We start from a 64-residue minibinder that lays two of its helices against a helical face of its target, a Rap1a immunity protein domain-containing protein from Acetobacteraceae. Every structure and every effect on binding here is a computer prediction, with nothing measured.

The target: MRALLLALLLVSGGAAAQGPDSTAAILPGCRAHLEGRHDRLEAEGICLGRLAVLLSNLDLIGACPPARPEIRPTLRILVDYMEKRPERWGEPFGRFGAEALRAAWPCPAAGR

The starting design: NKEEILGKQKLKVYKENSKGLSKERRKKLFKAVKRVFLSLIFDEDYDDDDDDDEEFEEFERVFQ

A model of the two together, with the target as the first chain:
Amino acid sequence: MRALLLALLLVSGGAAAQGPDSTAAILPGCRAHLEGRHDRLEAEGICLGRLAVLLSNLDLIGACPPARPEIRPTLRILVDYMEKRPERWGEPFGRFGAEALRAAWPCPAAGR
Amino acid sequence: NKEEILGKQKLKVYKENSKGLSKERRKKLFKAVKRVFLSLIFDEDYDDDDDDDEEFEEFERVFQ
């Protein structure tokens, strides 16, 4: 009997307020940067900071970009991929972004 | 100003993401963070820092 009440209290804790890593939290700054909006510098910094983490881990992600990928084209890849999938904006930005880069830059088959 | 705000963000990103990384991974992170924040400050994609191993070493001696 008492355990049921404790479980109900835990369910009402919204994760969105605790999700600074979520796609929903980060994507607006990415959008603002691509639109050239400079009145949101902190939000843009959050976005590009997360992009830097992805760019430093391309080998671990399993993406095979062309030469050195450019920042704005790479960010547009992320934003376009995520804007098409709004139902997934609760997911961590890093995981969702890594998937986007693997899709954009697939690695060739073995025996290259 | 723009430079001050972004400089603080740069250090925060590095501090939050460098924990537990090998030296090699910290160097990759440092270079990527520097690149994106310079591009944000100057509104251009500057890529000429790929061989700044000495800059990374000096940064880490001063950083914390």

The binder's first helix runs along target L41, E42, G45, G49 and V53. Its second covers target L48 and A52 and forms salt bridges to target D59, and an acidic loop then reaches target R68 and I71. Each step mutates the reference, our best design so far. Mutations are always in the binder.

We begin with K2I, L6E and V36E. Binder K2 rests on target L41, which L6 only grazes, and V36 sits against target L48, A52 and I71. The change is predicted to hurt binding badly. No reliable pose emerges. A likely cause is the charge at position 36, which is costly to bury among hydrophobic side chains, though the other mutations may contribute.

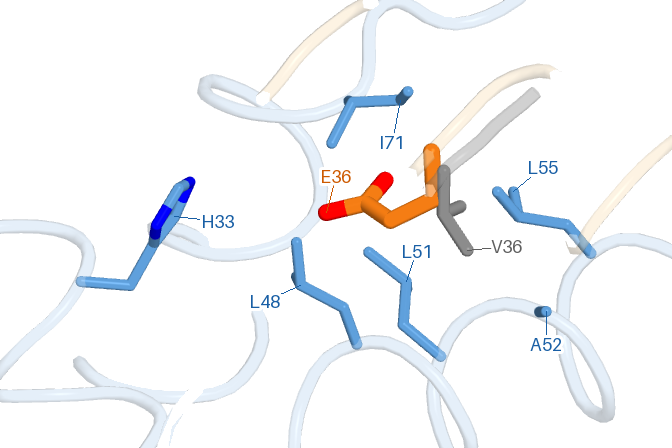
V36E laid onto the earlier pose near target L48, A52 and I71, with the old side chain gray, the new one orange and target residues blue. Throughout, dashed lines are the polar contacts of just the one model drawn; some don't hold up in repeat predictions, and the text doesn't count them.

Step two is V13M, V36T and D45V. Binder V13 lies over target G49, V36 is in its hydrophobic patch, and D45 touches target I71 and hydrogen-bonds to its backbone. The computed outcome is a large loss, again without a dependable pose. Threonine is about the size of valine, so the patch may dislike even a hydroxyl, but the longer methionine and the missing aspartate are suspects too.

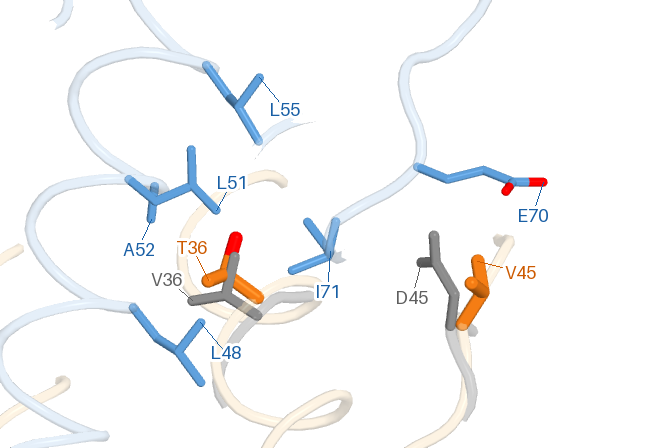
V36T and D45V, with target L48, A52, E70 and I71.

Next come R35E, F37W and D47N. Binder R35 lies against target R68 and I71 and hydrogen-bonds to the backbone of P69. Binder F37 covers target G45 and G49, and D47 contacts target R68. What this variant does to predicted binding is reduce it. E35 only brushes target I71 and W37 hardly reaches G45, while N47 stays on R68. A new salt bridge from binder D43 to target R72 does not make up for this. Arginine beside arginine looks unfavorable, yet its reach and hydrogen bond may outweigh the repulsion.

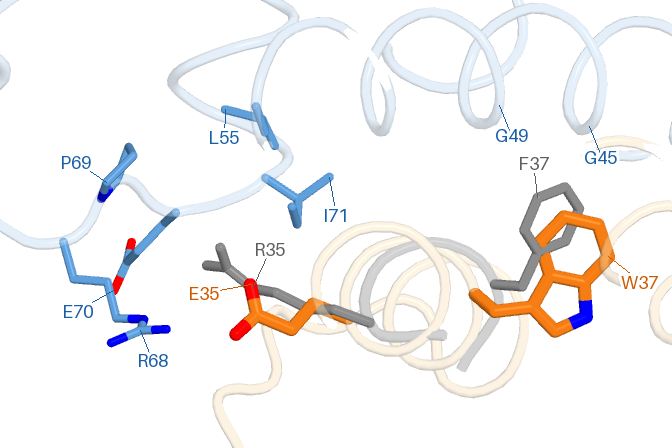
R35E and F37W, with target G45, G49, R68, P69 and I71.

Step four brings K2R, R35Q and F37L, replacing the lysine on target L41, the arginine by target P69 and the ring over the target's glycines. The variant shows greatly reduced binding in the model, which cannot place it with confidence. Glycine leaves its backbone exposed, and a flat ring may cover that better than leucine does.

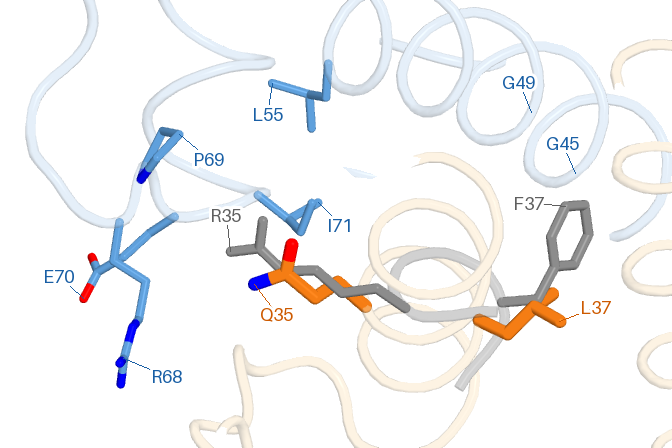
R35Q and F37L, with target G45, G49, R68 and P69.

Now take V33L, L40H and D47E. Binder V33 touches target A52, L40 sits among target H33, E44 and L48, and D47 meets target R68. The computed verdict is neutral, so the reference stays. L33 keeps target A52, H40 keeps target H33 and L48, and E47 scarcely reaches R68. Binder I5 and F37 gain contacts while D45 loses its hydrogen bond, so small gains and losses may cancel.

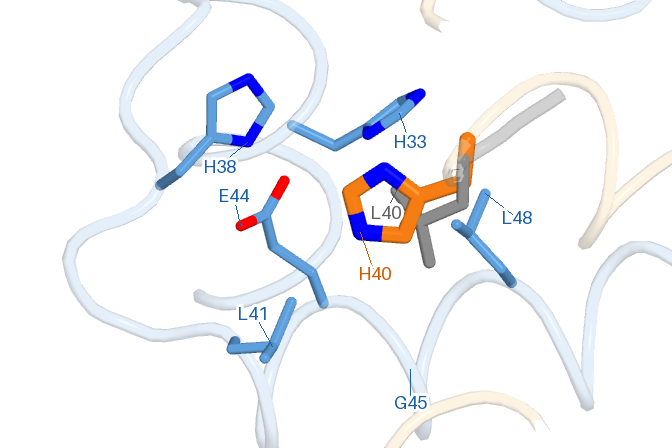
L40H, with target H33, E44, G45 and L48.

Step six combines K10F, V33L and F42Y. Of the three old binder residues, only V33 has a steady contact, with target A52. The change is predicted to help binding, and this becomes the reference. L33 still touches target A52, F10 and Y42 make no lasting contact, and binder A32 loses target S56. The contacts do not explain the gain, and V33L was also in the neutral step.

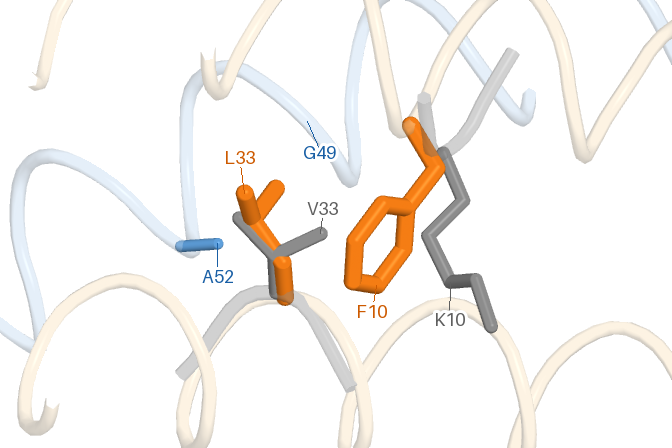
V33L and K10F, with target G49 and A52.

On that background we have V13I, I41L and F63L. Binder V13 lies on target G49, while binder I41 and F63 have no steady partner. The predicted outcome is an improvement, and all three are carried forward. I13 stays on target G49, which binder L33 now reaches too, although D45 loses its hydrogen bond. One extra carbon at position 13 may fill the space over the glycine more snugly, but no variant tests it alone.

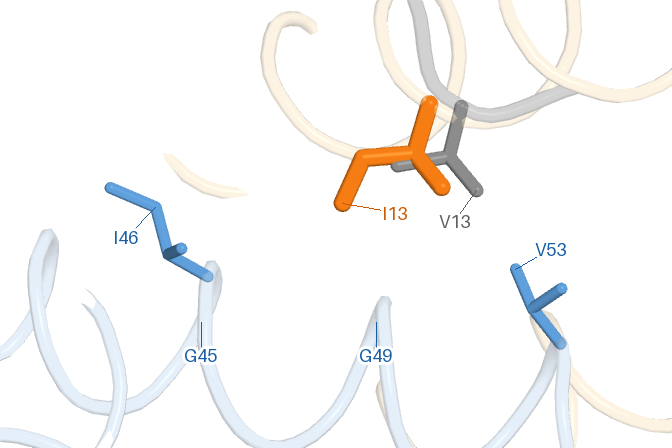
V13I, with target G45, I46, G49 and V53.

Step eight is F37W, L40E and D43G. Binder F37 covers the two target glycines, L40 now touches target E44 and L48, and D43 has no regular contact. Relative to the reference, modelled binding drops sharply. The binder adopts a different pose, with E40 on target V53 and both W37 and G43 off the target. In the old pose, a glutamate would face target E44 and a leucine, which plausibly drives it away.

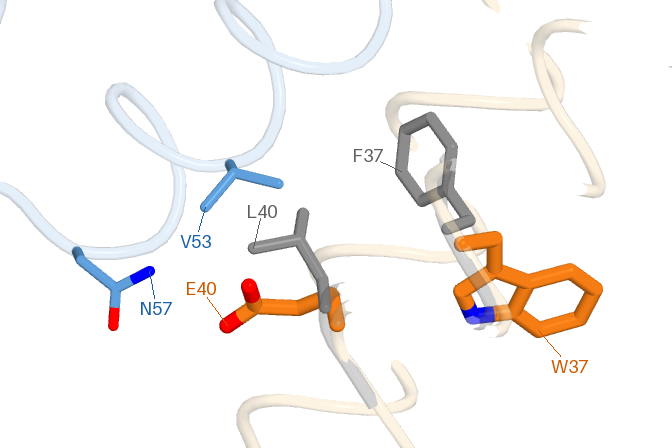
L40E and F37W with target V53 and N57, the old binder laid onto the new pose.

Then we have R25I, A32K and F37T. Binder R25 forms a salt bridge with target D59 and leans on L60, A32 sits against target A52, and F37 is over the glycines. This variant shows far weaker predicted binding and has no trustworthy pose. Any of the three could be responsible, since we remove a charge pair, put a long lysine in a close-packed spot and give up the ring.

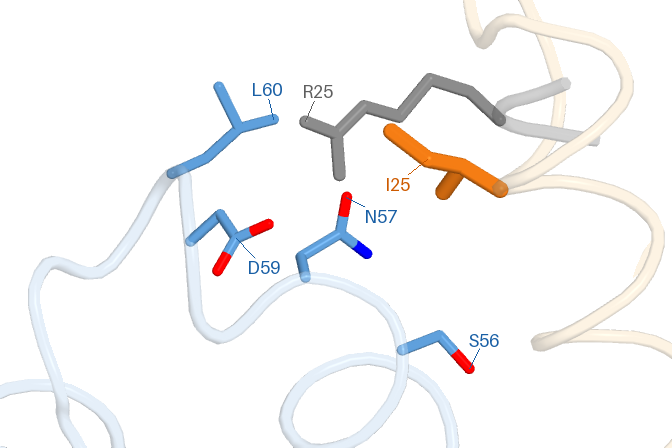
R25I, with target S56, N57, D59 and L60.

Step ten tries R25H, L33H and D43W. Binder R25 pairs with target D59, L33 covers target G49 and A52, and D43 is free. The model's verdict is a heavy loss, with no settled pose. Histidine is shorter than arginine and mostly uncharged, so it probably cannot keep the salt bridge, and at position 33 it puts polar atoms on a nonpolar surface.

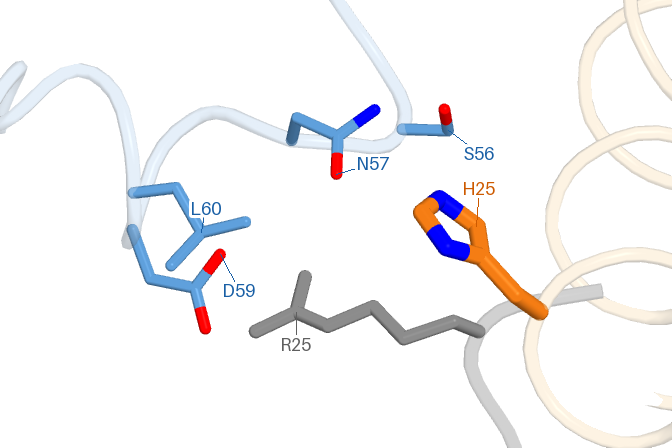
R25H, with target S56, N57, D59 and L60.

We move to L6F, I13K and L29G. In the reference these binder residues rest on target L41, G49 and V53, respectively. The change is expected to hurt binding severely, and the pose is uncertain. Lysine would bring a charge onto the glycine surface, while glycine at position 29 removes a side chain and tends to destabilize a helix.

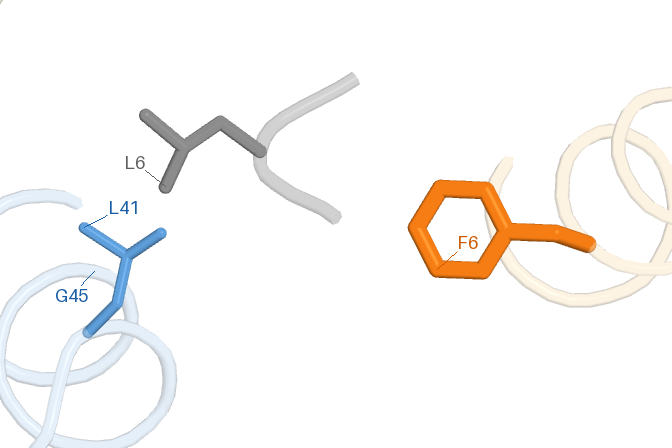
L6F laid onto the earlier pose, with target L41 and G45.

Step twelve is N17Y, K28Y and R35A. Binder N17 touches target V53, K28 forms a salt bridge with target D59, and R35 contacts target R68, P69 and I71. The predicted outcome is a large loss. Y17 keeps target V53 and adds packing and a hydrogen bond with R50. But Y28 trades its salt bridge for contact with target S56, and A35 is left just skimming I71. Those two losses seem the likelier cause.

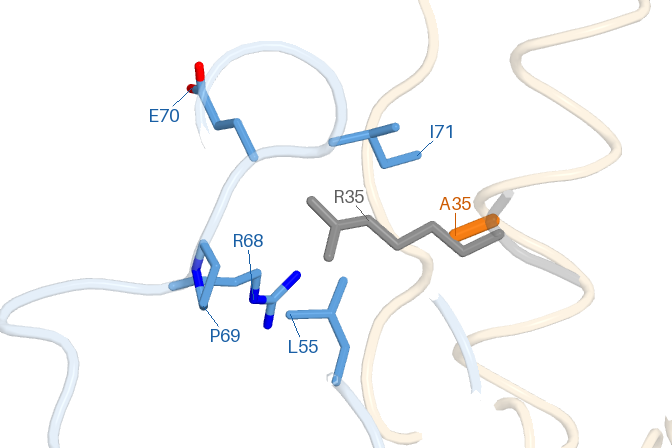
R35A, with target R68, P69, E70 and I71.

Consider now L29N, F37W and D43H. Binder L29 lies on target V53, F37 covers the glycines, and D43 has no steady partner. The effect on computed binding is a steep decline. N29 hydrogen-bonds to target S56 and H43 touches target H38, but W37 has no stable contact. New polar contacts apparently cannot replace the hydrophobic ones, and tryptophan has now covered the glycines poorly in three variants.

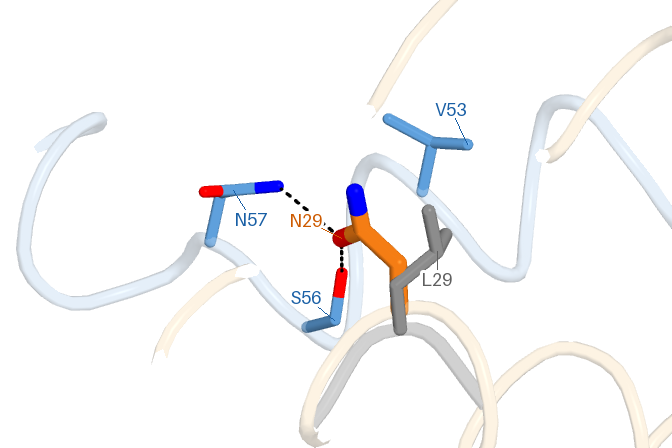
L29N, with target V53, S56 and N57.

Step fourteen makes Q9I, N17Y and L40M. Binder Q9 lies on target E42 and G45 and hydrogen-bonds to the E42 backbone. Binder N17 touches target V53, and L40 touches target E44 and L48. The variant shows improved predicted binding and becomes the reference. I9 gives up the hydrogen bond but adds target I46, Y17 again engages target R50, and M40 adds target G45. Each keeps its old neighbors and covers more surface, which probably explains the gain. We cannot divide the credit, but N17Y now looks an unlikely culprit in step twelve.

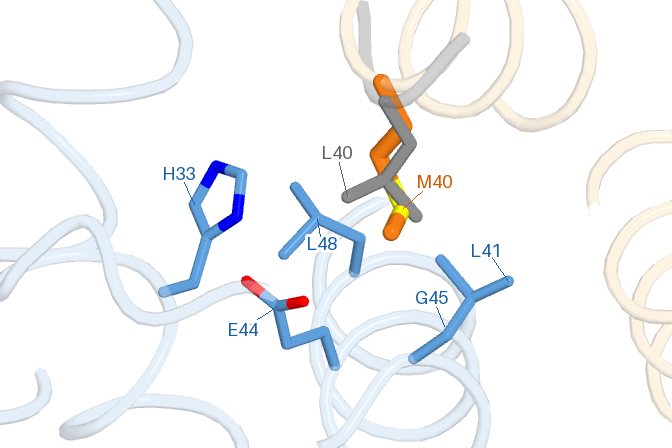
L40M, with target H33, E44, G45 and L48.

From there we take K2Y, K28Y and D45Y. Binder K2 rests on target L41 and K28 pairs with target D59. In this reference, binder D45 has a salt bridge to target R68 and again hydrogen-bonds to the I71 backbone. The computed verdict is a major loss. Y2 keeps target L41, but Y28 hardly meets target S56 and Y45 loses hold altogether. Giving up two salt bridges is the likely reason.

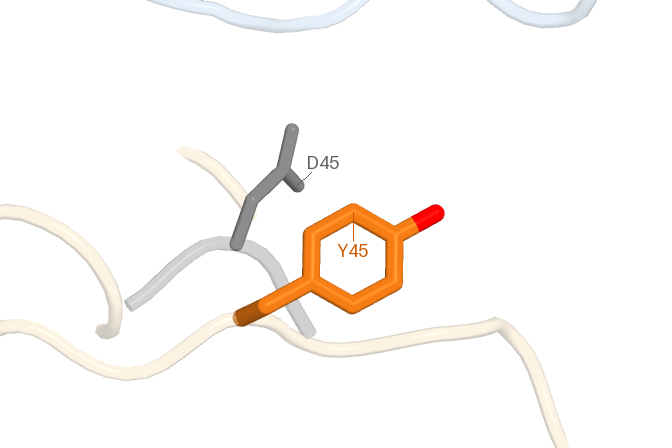
D45Y, with the old binder laid onto the new pose and no target residue close enough to draw.

Step sixteen is I13Y, L29F and D47N. Binder I13 sits on target G49, L29 on target V53, and D47 now has a salt bridge to target R68. The change is predicted to hurt binding greatly. Y13 adds hydrogen bonds to target R50 and the I46 backbone, F29 spreads onto target A52 and S56, and N47 hydrogen-bonds to target R68 in place of the bridge. Meanwhile binder I9 loses target I46, and binder L33 and F37 lose target G49. The larger rings may prop the helices apart, gaining contacts at their neighbors' expense.

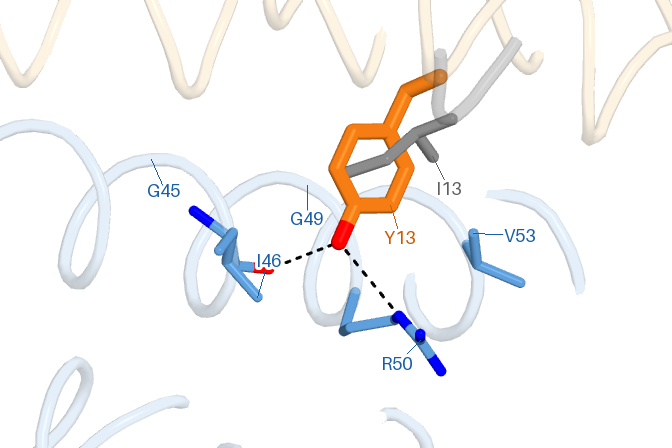
I13Y, with target G45, I46, G49, R50 and V53.

The best design is therefore the one from step fourteen. It carries Q9I, K10F, V13I, N17Y, V33L, L40M, I41L, F42Y and F63L, with a confidently modelled interface and predicted binding far better than at the start.

Its sequence: NKEEILGKIFLKIYKEYSKGLSKERRKKLFKALKRVFLSMLYDEDYDDDDDDDEEFEEFERVLQ

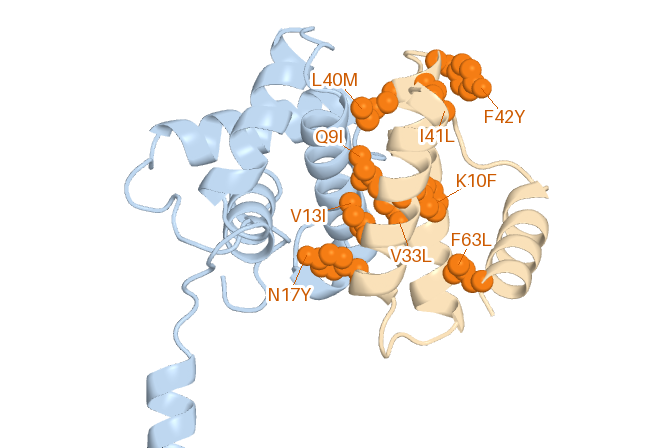
The final complex, with the target pale blue, the binder pale orange and the side chains that differ from the start as orange spheres.

So what does this target want? Mutations always came in threes, so each preference is an inference. Over target G45, L48, G49, A52 and V53, the predictions favor closely fitted hydrophobic side chains: isoleucine at binder positions 9 and 13, leucine at 29 and 33, valine at 36, phenylalanine at 37 and methionine at 40. Alanine suits position 32, and tyrosine at 17 can reach target R50.

Around that center, they favor keeping binder R25 and K28 for target D59, an aspartate at 45 and an acidic residue at 47 near target R68, and binder R35 despite its like-charged neighbor. They disfavor burying charge in the center, making positions 29 or 36 polar, putting larger rings at 13, 29 or 37, and trading the salt bridges for aromatic bulk.